Shaping a nanobody against a rubrerythrin diiron-binding domain

The nanobody covered a largely helical surface of a rubrerythrin diiron-binding domain-containing protein, where greasy side chains lay among charged ones and loops ran alongside. All structures and binding outcomes described here came from a computational model, and none was measured at the bench.

Target sequence: MDLRKYTLEDLLLAAIKSEIESNEIYTKIAAKVKNGLLKDKLTFLAKEEQKHKEFIQKVYKKKFPKKKPLIPKTTPVPLPPLVIPDEDASLGNLLKNAMQAEQSAYDFYKSLAKQFTKDDKIRHTLSYFADMELQHYKILEIEKESMDRFEEADVYWPMVHAGP

Starting nanobody: QVQLVESGGGLVQAGGSLRLSCAASGFTFPPRIMAWYRQAPGKEREWVAAILVDWDLTKYADSVKGRFTISRDNAKNTVYLQMNSLKPEDTAVYYCYVYAGGNYWGQGTQVTVSA

Here is the predicted structure of the unmutated complex.
């Protein structure tokens, strides 16, 4: 992802917007889950996205101390907007949307970190965020695969004889 | 080594109940889906019920909805099939199935429902 043609302000506002949307998706998924351990895990992921947002807000304040970060409805930055599904959305669709968000956030933070060549703390923190988003993607991928197999129970499950 | 041990099958009169159990052990990867299949004489194996472990979601074949309940015990890695209002057409060998990075099957337990 080439971010060099975008302003730093647009990049930081797009990141804040993406983190807000990711927090809302994880919160919505967690609300649909009855399993206490999985619910706690998803709630923790939502809290992690909140911490990412707070860090980016601090970077914005440091770089633009006279401005208030007003989150735009649209951004020129090529971060796909997350559609916050309604209450009737399937768990499979929620997981798909969350995985797309994590992949996009990974690519974005990896590229954004390269913009901070002279600020090692910010660069390393953004690289760490990229690594965390990749780990979130892998967690969701496992759950999505299992959900897909489950939803196709009478079609995809092997019609095999007992044992090897 | 993976082991699936089914129990609880037997002979029962129509309208009766049985509870099948499947104790699962020896998995390298945690079980993700646990399910029951059955095979009646002269028929192909058919799906009966499944549970998506991490989400506690259950799903049933139309022929058993409202009569059968799948459940599990997280502490024992055991899946159950409570079979109520049994009918002669429920007569089959019942097989435990687990998806855990691969597909694993038990040896089956006979359920016979007499008129």

Residues were numbered sequentially along each chain, without an antibody numbering scheme. At the start, the nanobody's CDR1 and CDR2 loops met the target helix running from Glu143 to Phe150, and CDR2 also reached a hydrophobic patch around the target's Ile29, Leu38 and Leu91. CDR3 and the framework lay along the same helix and the tail beyond it. Each mutant was made from, and compared with, the best design so far, called the baseline.

1. The pair p.Ile33Val in CDR1 and p.Leu52Glu in CDR2 made predicted binding stronger. The smaller Val33 kept isoleucine's contacts with the target's Arg149 and Phe150 and also touched Ser146. Glu52 gave up leucine's packing on target Met147, stayed against Phe150 and hydrogen-bonded to Ser146. Nearby, the nanobody's Tyr99 lost its hydrogen bond to target Glu145. Neither substitution could be credited alone, and both entered the baseline.

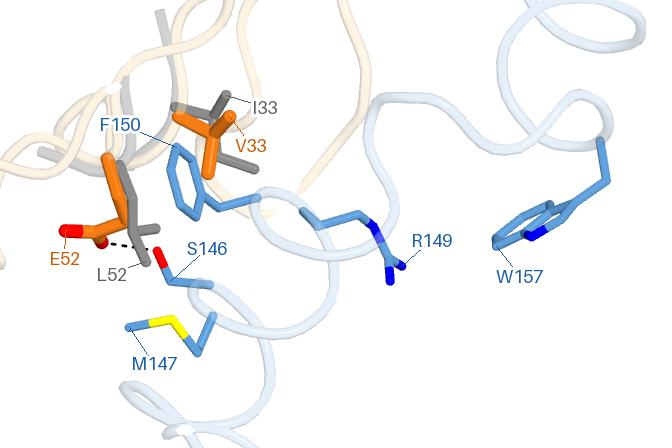
The p.Ile33Val and p.Leu52Glu sites beside target Ser146, Arg149 and Phe150, with old side chains in gray, new ones in orange and target residues in blue. These views use one predicted model apiece and draw its polar contacts as dashes; the text goes by what most predictions agree on, which may be fewer bonds.

2. With p.Asp54Tyr and p.Thr58Arg, both in CDR2, predicted affinity increased. Asp54 had bonded to the target's Asn35 but sat near the like charge of Glu143. Tyr54 removed that pairing, packed on Asn35 and Leu38, and made backbone-to-backbone hydrogen bonds with Lys34 and Asn35. Position 58 only grazed target Phe150 before and after, so tyrosine seemed the likelier contributor, though it was not tested alone. Both were carried forward.

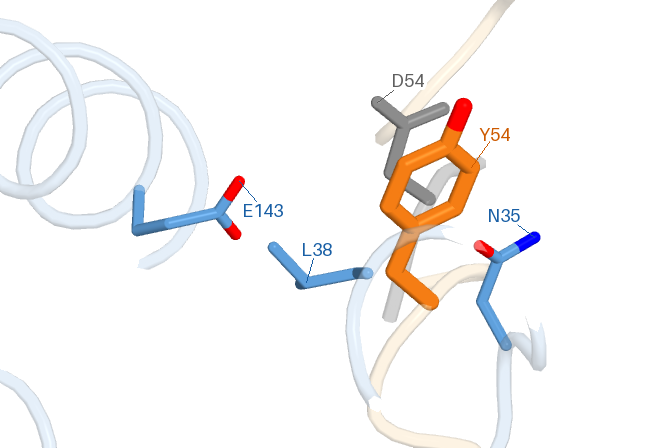
The p.Asp54Tyr site with target Asn35, Leu38 and Glu143.

3. After p.Arg58Tyr in CDR2, predicted binding was essentially unchanged. Like arginine, tyrosine merely brushed the target's Phe150, suggesting that this position lay too far out for its chemistry to matter much. The baseline kept Arg58.

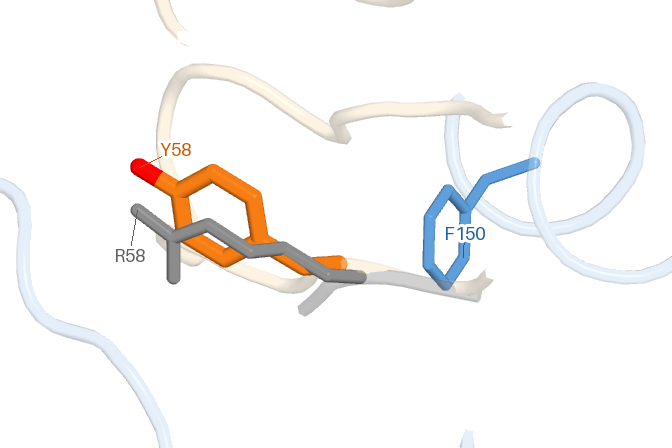
The p.Arg58Tyr site near target Phe150.

4. Combining p.Glu52Leu and p.Trp55Arg in CDR2 sharply reduced predicted binding. The model could not place this mutant reliably, leaving no new contacts to read. Trp55 had nestled among the target's Ile29, Val33, Leu91, Leu95 and Met147, probably a poor home for a charge. Since the starting design had accommodated Leu52, arginine was the more plausible culprit.

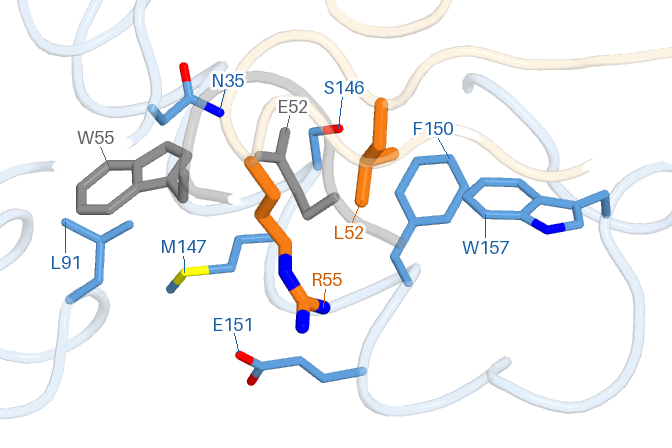
The p.Trp55Arg and p.Glu52Leu sites with target Leu91, Ser146, Met147 and Phe150.

5. Predicted affinity decreased greatly with p.Val33Ser in CDR1 and p.Asn103Trp in CDR3. Ser33 traded packing on the target's Arg149 and Phe150 for hydrogen bonds to Ser146. Trp103 made the opposite trade, losing a hydrogen bond to Arg149 and packing on Arg149, Pro158 and His161. The new contacts apparently did not repay the lost ones, but the blame could not be divided.

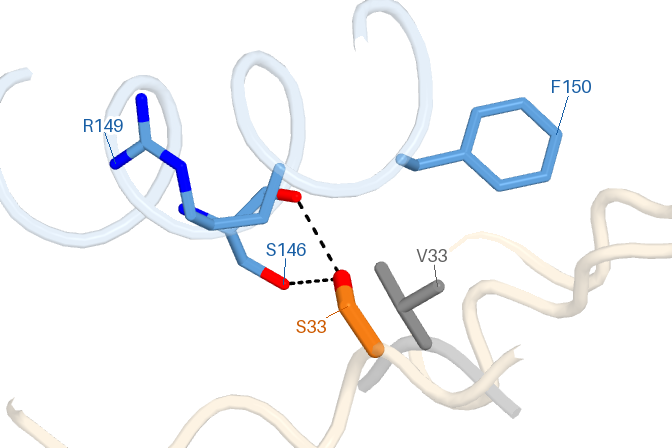
The p.Val33Ser site with target Ser146, Arg149 and Phe150.

6. The mutant carrying p.Val33Leu in CDR1 and p.Tyr99Ala in CDR3 was expected to reduce affinity. Leu33 reached the target's Arg149 and Phe150 just as valine had. Tyr99 had lain across Glu145, Ser146 and Arg149, whereas alanine touched only Arg149. The missing ring was the more obvious explanation, although leucine may have played a part.

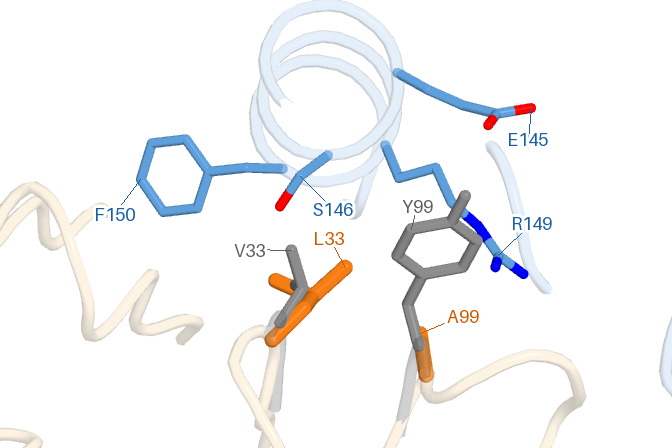
The p.Val33Leu and p.Tyr99Ala sites with target Glu145, Ser146, Arg149 and Phe150.

7. On its own, p.Tyr99Ser in CDR3 made predicted binding much weaker. Serine held no lasting contact with the target, and the nanobody's Arg32 and Val33 lost their packing on target Ser146 and Arg149, respectively. The ring thus appeared both to cover the helix and to help seat CDR1.

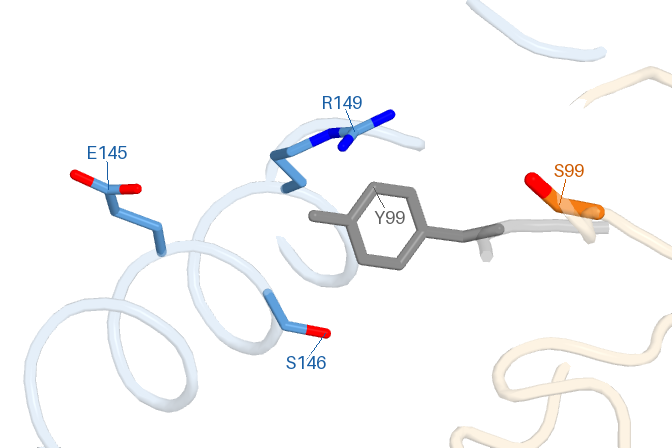
The p.Tyr99Ser site with target Glu145, Ser146 and Arg149.

8. A large decrease in predicted affinity followed p.Glu52Asn in CDR2. The shorter, neutral asparagine still touched the target's Phe150 but did not bond to Ser146, and the nanobody's Tyr54 lost its backbone bond to target Lys34. The loop may have shifted, though the contacts did not reveal which loss mattered most.

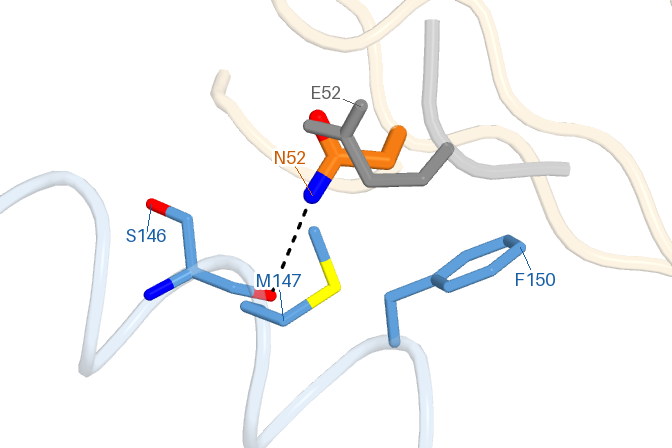
The p.Glu52Asn site with target Ser146, Met147 and Phe150.

9. Together, p.Glu52Met and p.Lys59Ser in CDR2 left predicted binding far weaker. No dependable arrangement of the complex emerged. Lys59 had hydrogen-bonded to the backbone of the target's Phe150 and Glu151 and formed a salt bridge with Asp154, and serine had neither the reach nor the charge to copy it. Methionine also removed the carboxylate at 52, so either change could have been responsible.

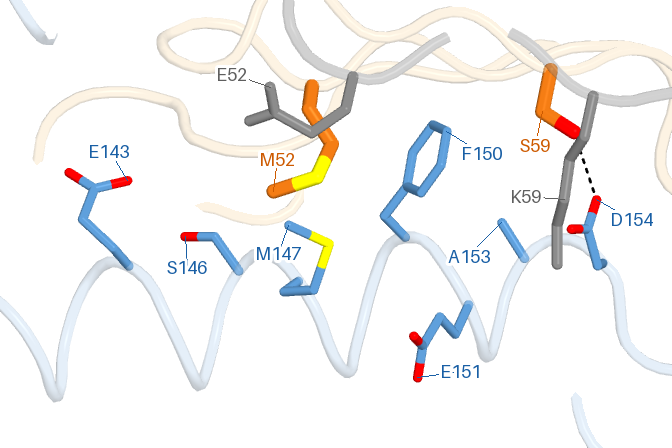
The p.Lys59Ser and p.Glu52Met sites with target Ser146, Phe150, Glu151 and Asp154.

10. The substitution p.Ala50Phe in CDR2 was expected to reduce affinity severely. Alanine's methyl group had sat directly against the target's Phe150, and the mutant could not be positioned with confidence. Most likely there was no room for a second ring.

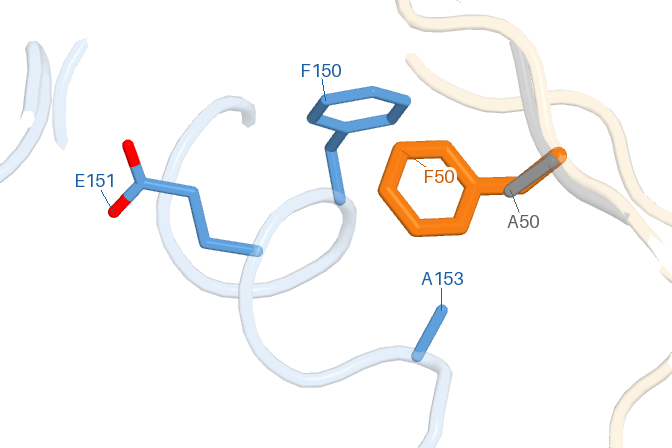
The p.Ala50Phe mutant laid onto the earlier design's pose, with target Phe150, Glu151 and Ala153.

11. Predicted binding was greatly reduced by p.Trp55Phe with p.Leu57Ser, both in CDR2. Of tryptophan's partners on the target, Phe55 retained only Lys32 and Leu91. Ser57 still touched Phe150 but lost leucine's contact with Met147, and the nanobody's Arg32 ended up near the like charge of target Lys41. Shrinking two hydrophobic side chains at once seemed to have unseated the loop, without showing which mattered more.

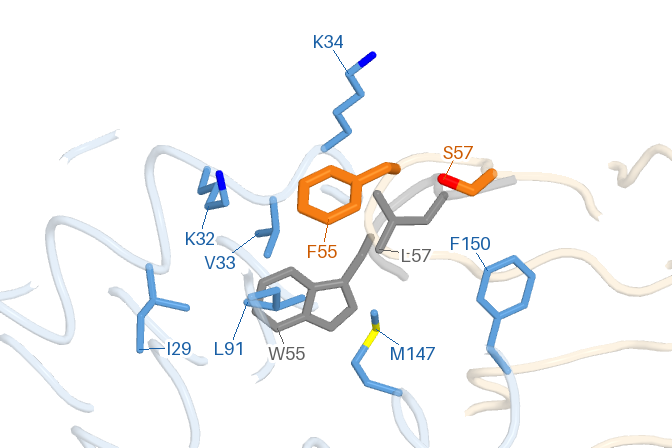
The p.Trp55Phe and p.Leu57Ser sites with target Lys32, Leu91, Met147 and Phe150.

12. With p.Glu52Pro in CDR2, predicted affinity decreased steeply. Proline stayed on the target's Phe150 but made no bond to Ser146, while the nanobody's Tyr54 lost its backbone bond to target Asn35. Proline restricts the backbone and lacks an amide hydrogen, so it may have distorted the loop.

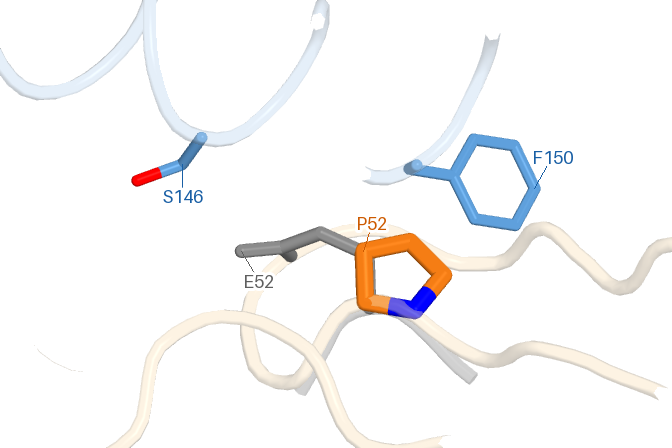
The p.Glu52Pro site with target Ser146 and Phe150.

13. Taken alone, p.Trp55Phe in CDR2 improved predicted binding. Phenylalanine kept the target's Ile29, Lys32, Val33, Leu91 and Met147 and added Leu38, while giving up Leu95 and a hydrogen bond to Glu143. The smaller ring presumably fitted the patch better. The nanobody's Glu52 now packed on target Met147 and no longer bonded to Ser146, so that bond was evidently dispensable. This mutant became the baseline, and because it differed from mutant 11 only at position 57, it traced that earlier loss to p.Leu57Ser.

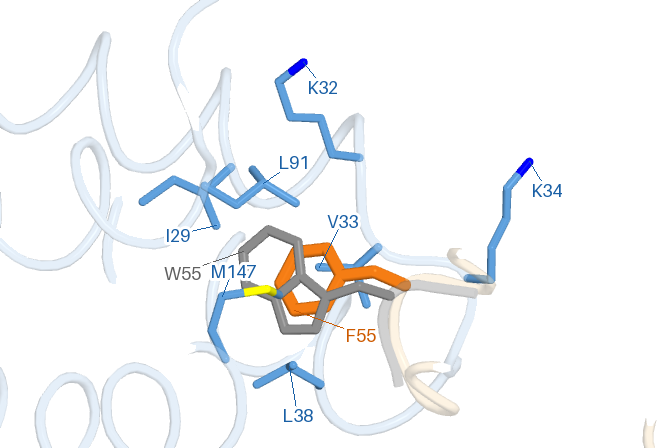
The p.Trp55Phe site with target Ile29, Lys32, Val33, Leu38, Leu91 and Met147.

14. Pairing p.Arg32Phe in CDR1 with p.Lys59Pro in CDR2 made predicted binding much weaker. The model found no convincing way to seat the nanobody. Arg32 had formed a salt bridge with the target's Glu143, and Lys59 another with Asp154. Neither replacement could pair with an acid, but their separate costs remained unknown.

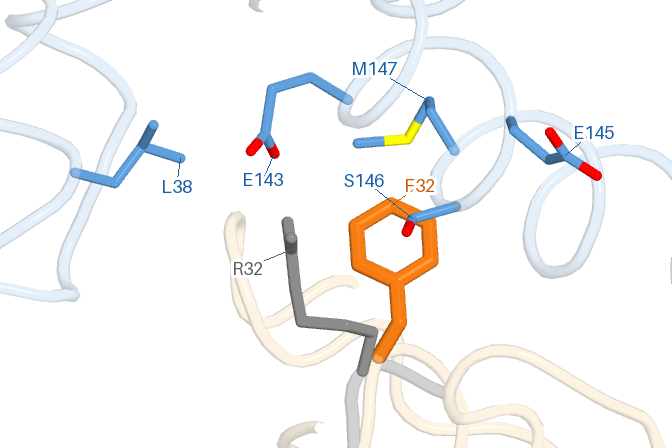
The p.Arg32Phe site, with the mutant laid onto the earlier design's pose, beside target Glu143, Glu145 and Ser146.

15. The single substitution p.Lys59Gln in CDR2 greatly decreased predicted affinity. Again the placement was too uncertain to give contacts. Glutamine can donate hydrogen bonds but is shorter and uncharged, which suggested that lysine's long, positive side chain was needed beside the target's Asp154 and the backbone of Phe150 and Glu151.

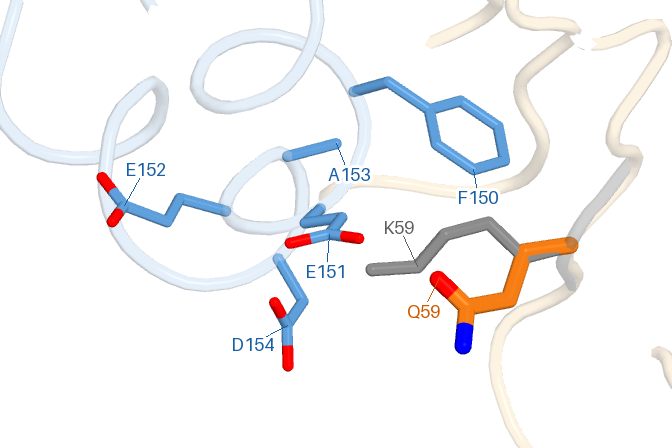
The p.Lys59Gln mutant laid onto the earlier design's pose, with target Phe150, Glu151 and Asp154.

16. For p.Tyr99Arg in CDR3, predicted binding was drastically reduced. No trustworthy complex was obtained. Arginine might in principle have paired with the target's Glu145, but it probably brought a positive charge close to Arg149 and was a poor stand-in for the aromatic ring.

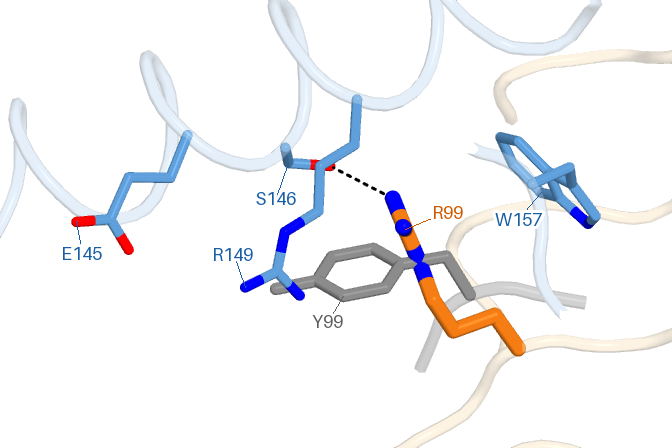
The p.Tyr99Arg site with target Glu145, Ser146 and Arg149.

17. The substitution p.Tyr99Phe in CDR3 left predicted affinity about the same. Phenylalanine packed on the target's Glu145, Ser146 and Arg149 as tyrosine had, implying that the ring did the work and the hydroxyl added little. The baseline kept Tyr99.

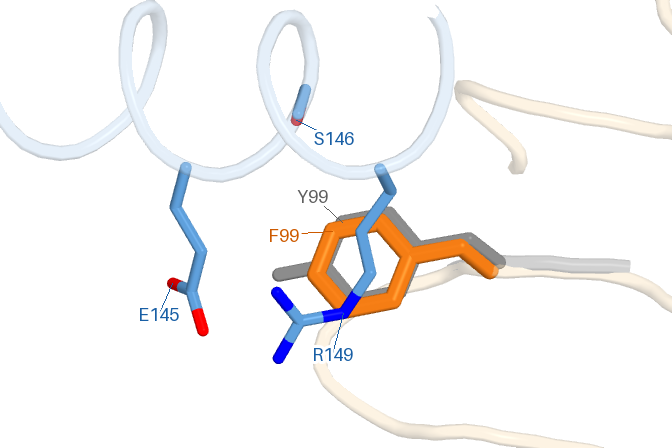
The p.Tyr99Phe site with target Glu145, Ser146 and Arg149.

The best design was mutant 13, carrying p.Ile33Val, p.Leu52Glu, p.Asp54Tyr, p.Trp55Phe and p.Thr58Arg. Its interface was modelled with confidence, and its predicted binding was far stronger than that of the starting nanobody.

Final nanobody: QVQLVESGGGLVQAGGSLRLSCAASGFTFPPRVMAWYRQAPGKEREWVAAIEVYFDLRKYADSVKGRFTISRDNAKNTVYLQMNSLKPEDTAVYYCYVYAGGNYWGQGTQVTVSA

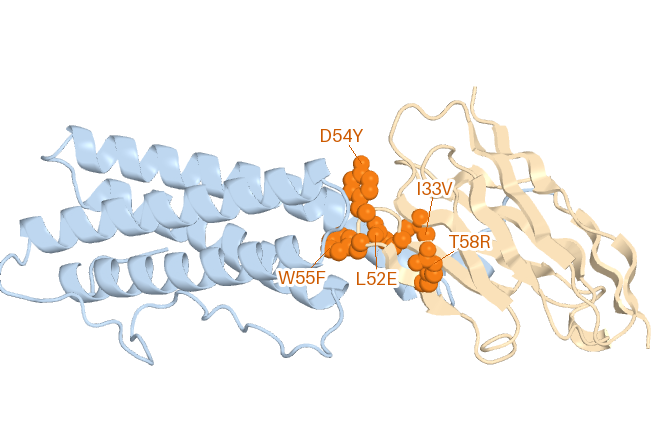
The whole final complex, with the target in pale blue, the nanobody in pale orange and side chains that differ from the start as orange spheres.

Overall, the predictions favored a binder that wrapped the target's Met147 and Phe150 and filled the neighboring hydrophobic patch. On the nanobody, that meant phenylalanine at 55, leucine at 57 and a small alanine at 50. Glutamate at 52 outdid asparagine and proline, for reasons the contacts left open. Val33 and Tyr54 belonged to favorable pairs, while position 58 took arginine or tyrosine equally well.

The predictions also favored an aromatic ring at the nanobody's position 99, across the target's Arg149, and lysine at 59, facing its Asp154. The salt bridge from the nanobody's Arg32 to target Glu143 looked worth keeping, though it was never tested alone. The changes to avoid were bulk at 50, a small polar residue at 57, loss of the charge at 59 or the ring at 99, and probably a charge at 55.